The target is a DUF6593 domain-containing protein from an unclassified Peniophora.

Target sequence: MPHSKSSMRLTLSTPFLRDTELLDERTNKPVYSVSSSRFGKTTTIERAVEHETEEAETETIGTLHFGSIRSDRIAFREEKEKKVGNDYLCKVAGASEFSRQRSFVAGSGQKYEWRPVEDDWQLWQEGGYGPVAWSSAPSHDWQSGEHLVTSFEVDTHNVRSQDVDEIVVTFVYMQLRQERDIRKY

Starting nanobody, numbered sequentially along the chain: QVQLQESGGGLVQPGGSLRLSCAASGRTFPFEAMGWFRQAPGKGREFVASIIELLGLTDYTDSVKGRFTISRDNAKNTMYLQMNNLKPEDTATYYCARDDFIGLSENEDEYDHWGQGTQVTVSS

Co-folded model of the target and the binder:
């Protein structure tokens, strides 16, 4: 059954995911920020930190390293880097060699799978009947070489709170990897 | 493992105030919802209030809006319910609860961890 309040919706402060904030739609408070190096080889994802002071603080929850020759890598907080395709965000068994579908096991033990749907991404759980997270974009991209993201939503009833940071980091990776693959320079 | 312990209940006259506390032990995560429910004698357990502090989100049942305030002190891993202008109809056992998922809910079945309850009695 569709429920209008069954998701947490994050909106982007700018439509360019590589340098934006993800804001909680209901409060307009920044929850995540995404920033990239000059040539986009490194992207850092930070989350707001709950604290008693009025000073804004953030915690780095993920760093993305996009390789030109070697594999991409993702580092979560201070953990050892994960090599994309080798031991993280692996190709889905039985998918074609051209499939962009990727799977991972979150820290909770929950297995997830990213699935492309047109210009958007959907996250599915193993054994699930529908996506538990998804992105939204405008109906078409008028800007050459840029895919705009309007929002990202997470199913509040099926996603455990401990997986949210990892879901956001992997979403940013999937989206930015796709954008790099589309551009031809 | 998460364990929840309520405190702060008691006997109060109509119009009075009480502050309930719910101390949580175990690992917490920033998107977890916490809530208060209450159960009057002979009635089912009903939703009172819920909070996700990171997002600044709160929700209240209609009968307590403007009188009750839910808050959370994450440094102490403690949730509070400030109850003002108490009425005899507020008499109940108050339970705190915690959801391992995201999102505010009025449905008690969505909460995974429960405290033992604290009694609030408002007597004229």
């Amino acid at each position: 059954m569709p429920h209008s309040k069954s998701s947490m919706r994050l909106t982007l402060s700018t439509p360019f995911l590589r340098d934006t904030e993800l804001l909680d739609e209901r409060t307009n408070k920044p929850v995540y920020s995404v920033s990239s190096s000059r040539f986009g080889k490194t992207t850092t994802i930070e989350r707001a930190v709950e604290h008693e002071t009025e000073e804004a603080e953030t915690e780095t929850i993920g760093t993305l390293h996009f390789g030109s020759i070697r594999s991409d890598r993702i580092a979560f907080r201070e953990e050892k880097e994960k090599k994309v395709g080798n031991d993280y965000l692996c190709k889905v068994a039985g998918a074609s060699e051209f499939s962009r579908q990727r799977s991972f096991v979150a820290g909770s033990g929950q297995k997830y799978e990213w699935r492309p749907v047109e210009d958007d991404w959907q996250l599915w759980q193993e054994g699930g009947y529908g996506p538990v997270a998804w992105s939204s974009a405008p109906s078409h991209d008028w800007q050459s070489g840029e895919h705009l993201v309007t929002s990202f939503e997470v199913d509040t009833h099926n996603v455990r709170s401990q997986d949210v940071d990892e879901i956001v980091v992997t979403f940013v990776y999937m989206q930015l990897r796709q954008e790099r693959d589309i551009r031809k320079y | 493992q998460v364990q929840l312990q309520e405190s702060g209940g008691g006997l109060v006259q109509p119009g009075g105030s009480l502050r309930l506390s719910c101390a949580a032990s175990g690992r917490t995560f920033p998107f977890e919802a916490m809530g208060w429910f209450r159960q009057a004698p002979g009635k089912g357990r009903e939703f009172v209030a819920s909070i996700i502090e990171l997002l600044g989100l709160t929700d209240y049942t209609d009968s307590v809006k403007g009188r009750f305030t839910i808050s959370r002190d994450n440094a102490k891993n403690t949730m509070y319910l400030q109850m003002n202008n108490l009425k005899p109809e507020d008499t109940a056992t108050y339970y705190c609860a915690r959801d391992d998922f995201i999102g505010l809910s009025e449905n008690e079945d969505e909460y995974d961890h429960w405290g033992q309850g604290t009694q609030v009695t408002v007597s004229s």

All structures and binding outcomes described here are computed rather than measured.

The first design makes the swap L55Y in the nanobody's CDR2, where Leu55 rests against the target's Met8 and Asp24. On a first look, the swap is predicted to hurt binding. No reliable pose emerges, so a poor fit for the larger ring is only a guess. The starting nanobody remains the template, the best design so far.

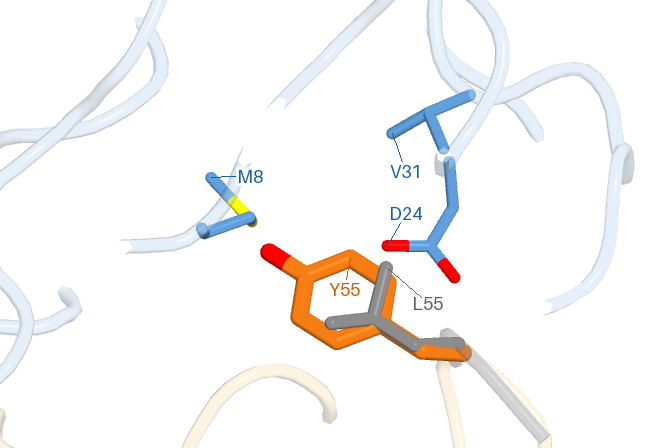
L55Y overlaid on the template's pose, with the old side chain gray, the new one orange and target Met8, Asp24 and Val31 blue. Only one of the repeated predictions is pictured each time, with dashes for its possible hydrogen bonds; the text follows the consensus of the predictions, so the two can differ.

L54S changes the neighboring leucine, which touches target Ala48 and Glu50 and hydrogen-bonds to Glu50 through its backbone. Applied to the template, it yields a looser predicted binder. The variant cannot be placed with confidence; serine probably offers too little nonpolar surface.

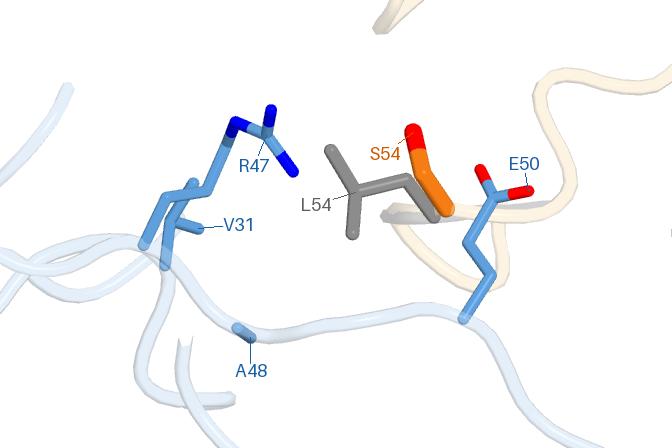
L54S overlaid on the template's pose, near target Arg47, Ala48 and Glu50.

F31W enlarges a CDR1 ring lying among target Met8, Val31, Tyr32, Arg47, Ser161 and Val164. Owing to this swap, the modelled complex strengthens. Trp31 keeps all these neighbors except Arg47 and adds hydrogen bonds to target Tyr32 and Asp165. The indole, broad and bearing an NH donor, seems to suit this partly polar pocket. Nearby, the binder's Ile102 trades target Val159 for Val154, and CDR2 loses some packing. This design becomes the template.

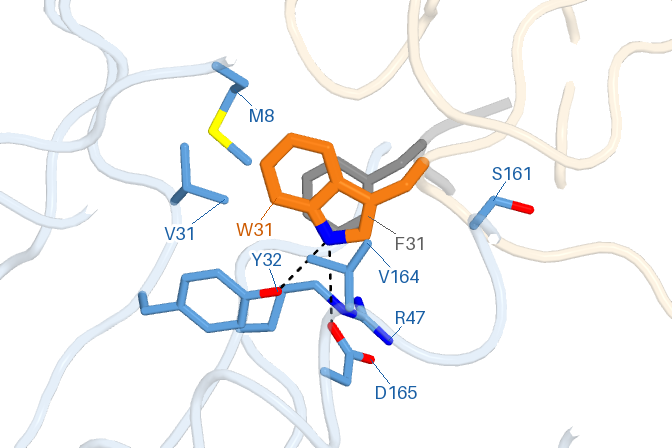
F31W among target Met8, Val31, Tyr32, Val164 and Asp165.

W31I puts a branched aliphatic residue in place of that packed, hydrogen-bonded tryptophan. Predicted binding strength is far lower than for the template. No dependable pose results, plausibly because isoleucine has neither the ring surface nor the side-chain donor.

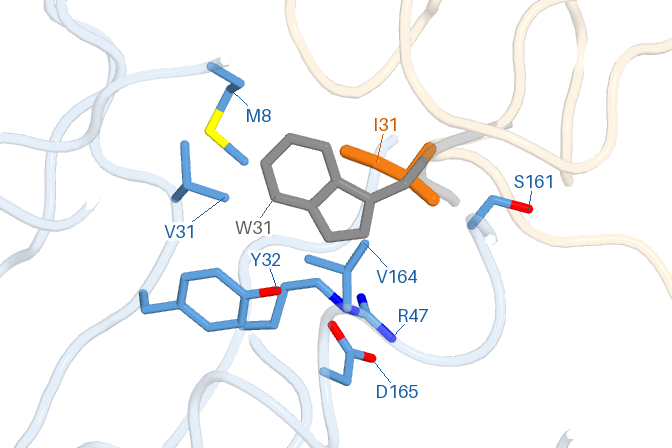
W31I overlaid on the template's pose, near target Met8, Tyr32 and Asp165.

F29L alters CDR1's Phe29, which lies against target Ser161 and Gln162. In this variant, the bond with the target is computed to be much weaker than in the template. Its placement is uncertain, but the loss suggests that hydrophobicity alone cannot replace a flat ring.

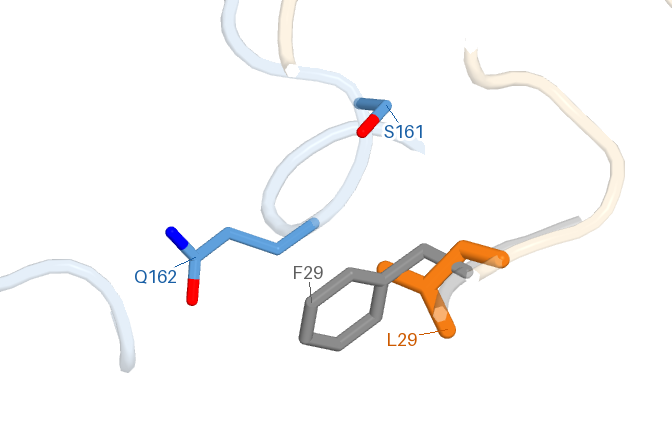
F29L overlaid on the template's pose, beside target Ser161 and Gln162.

I102Y changes CDR3's Ile102, which contacts target Val154, Thr156, Ser161 and Val164 and shares a backbone hydrogen bond with Thr156. The prediction is that it hurts binding badly. No trustworthy arrangement is found, and tyrosine may be too long for the space.

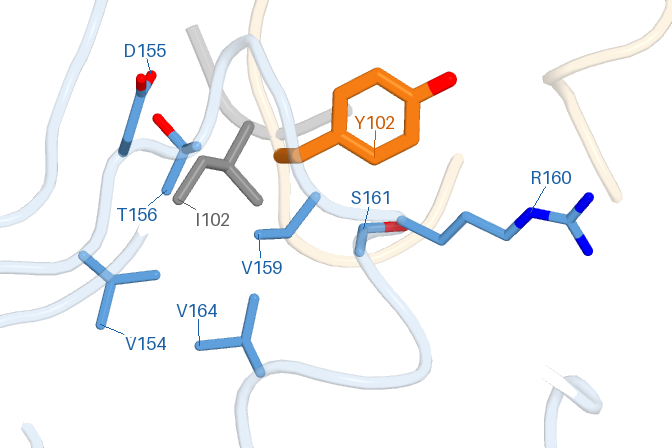
I102Y among target Val154, Thr156, Ser161 and Val164.

L54A trims the binder's Leu54, which in this template leans on target Arg47. The swap is expected to yield a far looser binder. The pose is unresolved, as with serine, and both results point to a need for leucine's bulk.

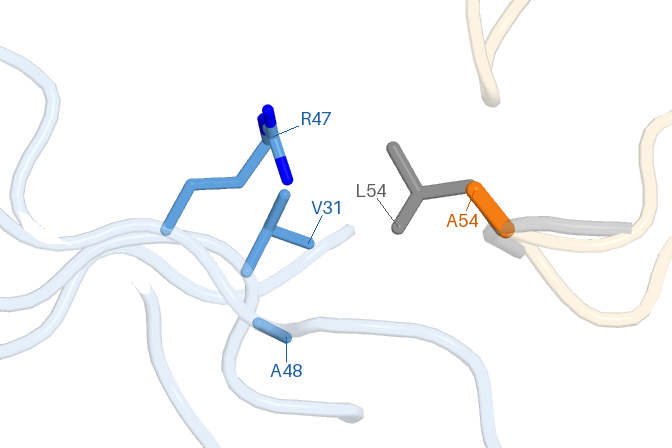
L54A overlaid on the template's pose, near target Val31, Arg47 and Ala48.

F29P and L104V come together, removing the ring beside target Ser161 and Gln162 and shortening a CDR3 leucine that grazes target Lys5. With this pair, the predicted complex weakens greatly. There is no reliable structure to inspect. Loss of the ring would fit the F29L result, but the two effects cannot be separated.

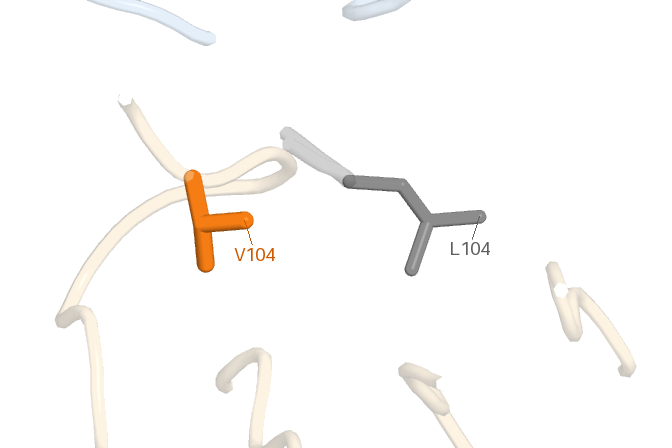
L104V overlaid on the template's pose, with no target residue close enough to draw.

F101Y adds a hydroxyl to the CDR3 ring that lies along the target loop from His157 to Arg160. Computed binding strength seems level with the template's. Tyr101 touches the same residues, suggesting that the ring does the work and the hydroxyl adds little. The swap is not carried forward.

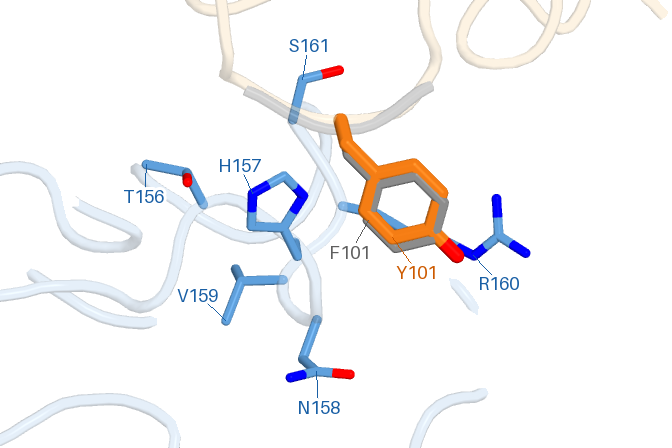
F101Y along target His157, Asn158, Val159 and Arg160.

L104F enlarges the binder's Leu104, which only brushes target Lys5. In this variant, the modelled association is far weaker than in the template. The pose is uncertain, and leucine's slight contact does not explain so large a loss.

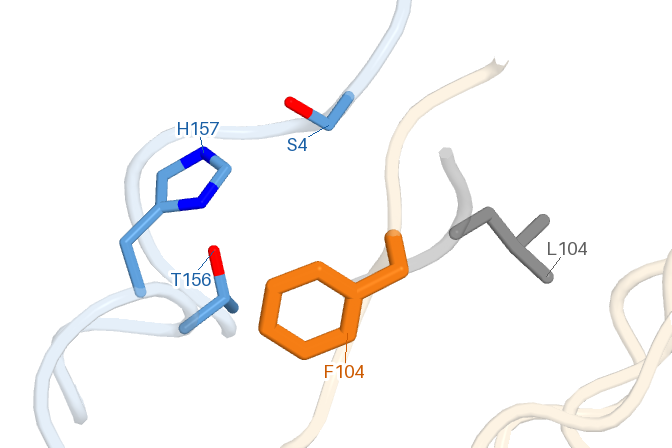
L104F overlaid on the template's pose, near target Ser4, Thr156 and His157.

F29Y gives a hydroxyl to the CDR1 ring beside target Ser161 and Gln162. In the prediction it seems binding-neutral. Tyr29 keeps both contacts and hydrogen-bonds to Gln162, while CDR2 gains contact with target Ala48 and loses it with Thr27. Keeping the ring appears to matter more than adding the bond, and the template retains Phe29.

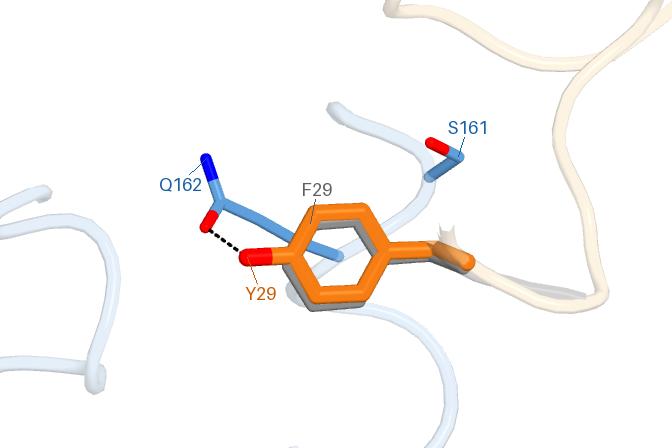
F29Y beside target Ser161 and Gln162.

E53W replaces a CDR2 glutamate that sits near the target's similarly charged Glu50. Applied to the template, it yields a tighter predicted binder. Trp53 makes no consistent target contact, but the framework's Arg72 gains a salt bridge to target Glu52, and the binder's Asp73 is no longer close to that acid. Relief of repulsion is therefore a likelier cause than tryptophan packing. This design becomes the template.

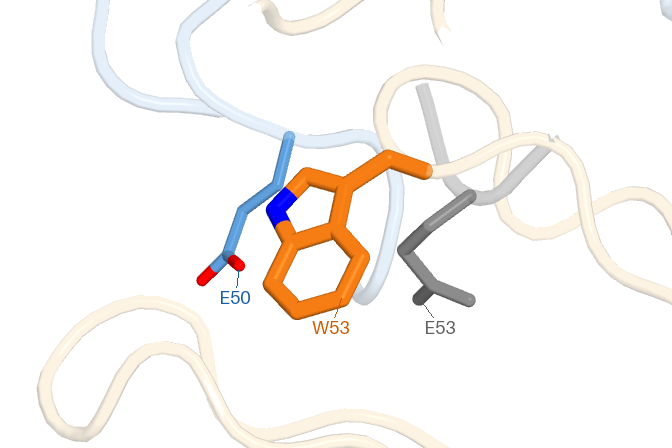
E53W near target Glu50.

G103P changes a CDR3 glycine in light contact with target Thr156. As a result, the computed complex weakens sharply. No clear pose forms; proline may forbid a backbone shape that glycine allows.

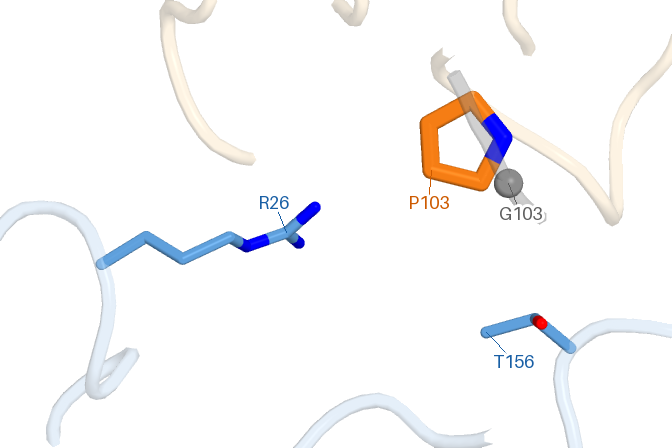
G103P overlaid on the template's pose, near target Arg26 and Thr156.

F101P removes the binder's ring from the target's His157 to Arg160 loop. Predicted binding strength falls far below the template's. The binder has no assured placement, perhaps because proline both sacrifices packing and constrains CDR3.

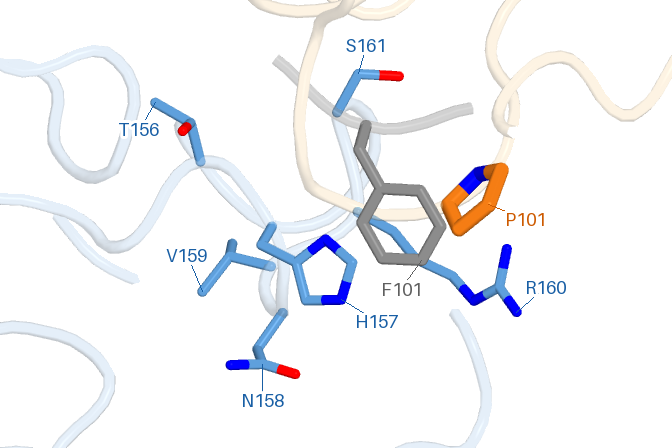
F101P overlaid on the template's pose, along target Thr156 to Ser161.

F101V substitutes a small branched side chain for the same loop-covering ring. In this variant, the bond with the target is predicted to be much weaker. Val101 reaches only target His157 and Val159, and the binder's Asp100 loses its salt bridge to target Arg160. New contacts, including a backbone hydrogen bond from Gly103 to target Thr156, do not compensate. Spanning this loop seems to require an aromatic ring.

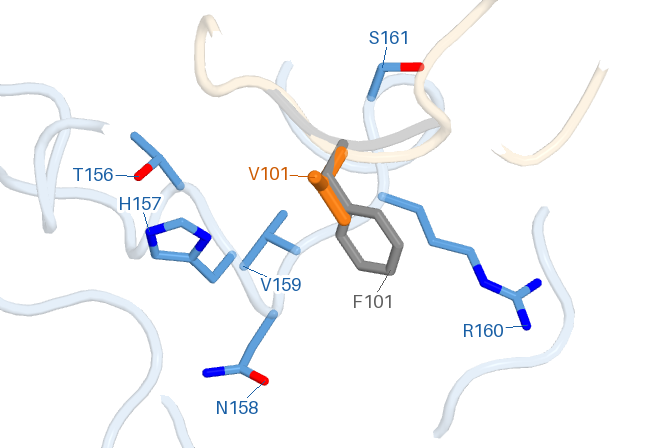
F101V along target His157, Asn158, Val159 and Arg160.

F101Y and L104F are next combined, altering that ring and a leucine that now has no stable target contact. The pair seems to hurt predicted binding. Tyr101 preserves the loop contacts, while Phe104 just reaches target Arg26. The earlier single swaps implicate L104F, although the contacts do not show why.

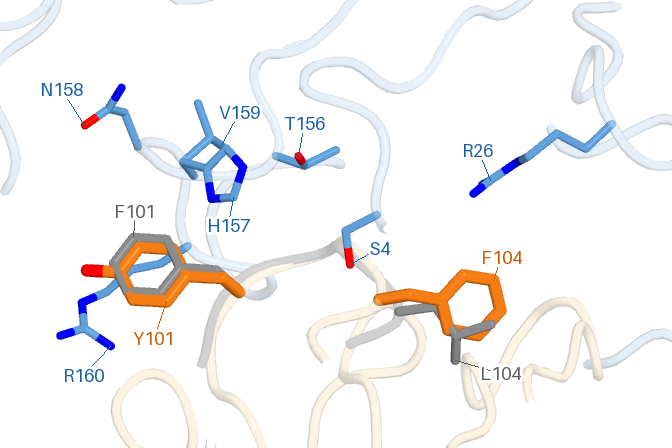
F101Y and L104F near target Arg26 and Thr156 to Arg160.

F29V and D100Y change two binder loops at once. Phe29 lies on target Ser161 and Gln162, while Asp100 forms a salt bridge with target Arg160 and backbone hydrogen bonds with Ser161. Owing to these swaps, the modelled complex weakens severely. No credible pose remains, and the lost ring, the lost charge or both could be responsible.

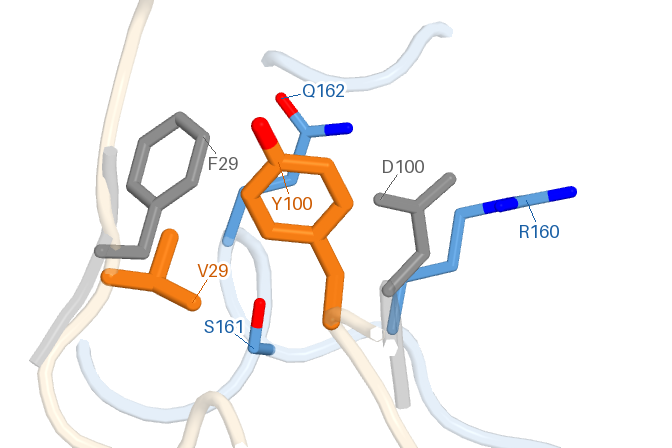
F29V and D100Y overlaid on the template's pose, near target Arg160, Ser161 and Gln162.

L55V and D99S shorten the CDR2 leucine resting on target Asp24 and remove a CDR3 acid with no persistent target contact. Together they yield a binder expected to be tighter. Val55 touches target Asp24 and Thr27, and its backbone hydrogen-bonds to target Lys29. The binder's Leu54 and Asn74 gain packing on target Arg47 and Glu50, respectively, while Ser99 makes no lasting contact. Valine may let CDR2 settle closer, but neither swap is tested alone. Both are kept.

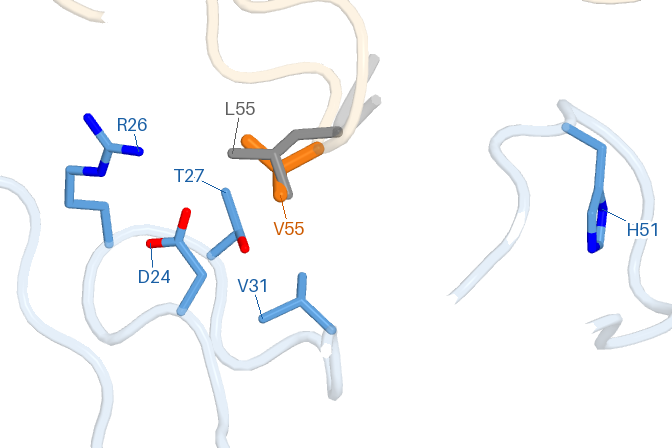
L55V near target Asp24, Arg26 and Thr27.

The best design thus carries F31W, E53W, L55V and D99S. It is predicted to bind far better than the starting nanobody, with moderate confidence in the modelled interface.

Final sequence: QVQLQESGGGLVQPGGSLRLSCAASGRTFPWEAMGWFRQAPGKGREFVASIIWLVGLTDYTDSVKGRFTISRDNAKNTMYLQMNNLKPEDTATYYCARSDFIGLSENEDEYDHWGQGTQVTVSS

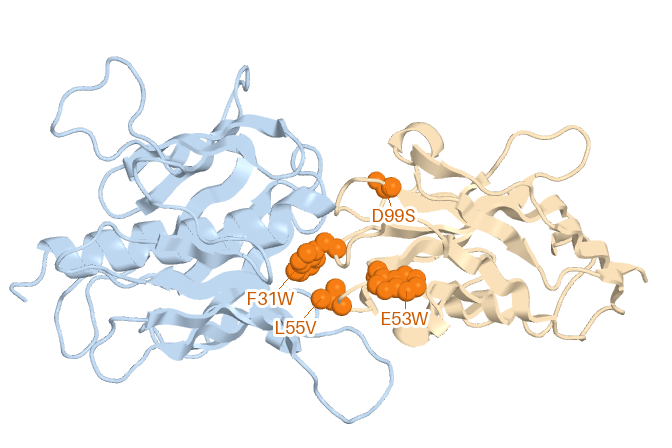
The whole final complex, with the target pale blue, the binder pale orange and side chains that differ from the start as orange spheres.

For this target, the predictions favor a binder built on aromatic contacts: tryptophan at 31 in the pocket around target Met8, Tyr32 and Val164, and phenylalanine or tyrosine at both 29, against target Ser161 and Gln162, and 101, along target His157 to Arg160. In CDR3 they also favor isoleucine at 102 and glycine at 103. Asp100 pairs with target Arg160, although its contribution is never isolated. In CDR2 they favor leucine at 54, tryptophan over an acid at 53 near target Glu50, and valine at 55, at least alongside serine at 99. They disfavor nonaromatic residues at 29, 31 and 101, small residues at 54, aromatic replacements at 55, 102 and 104, and proline at 101 or 103.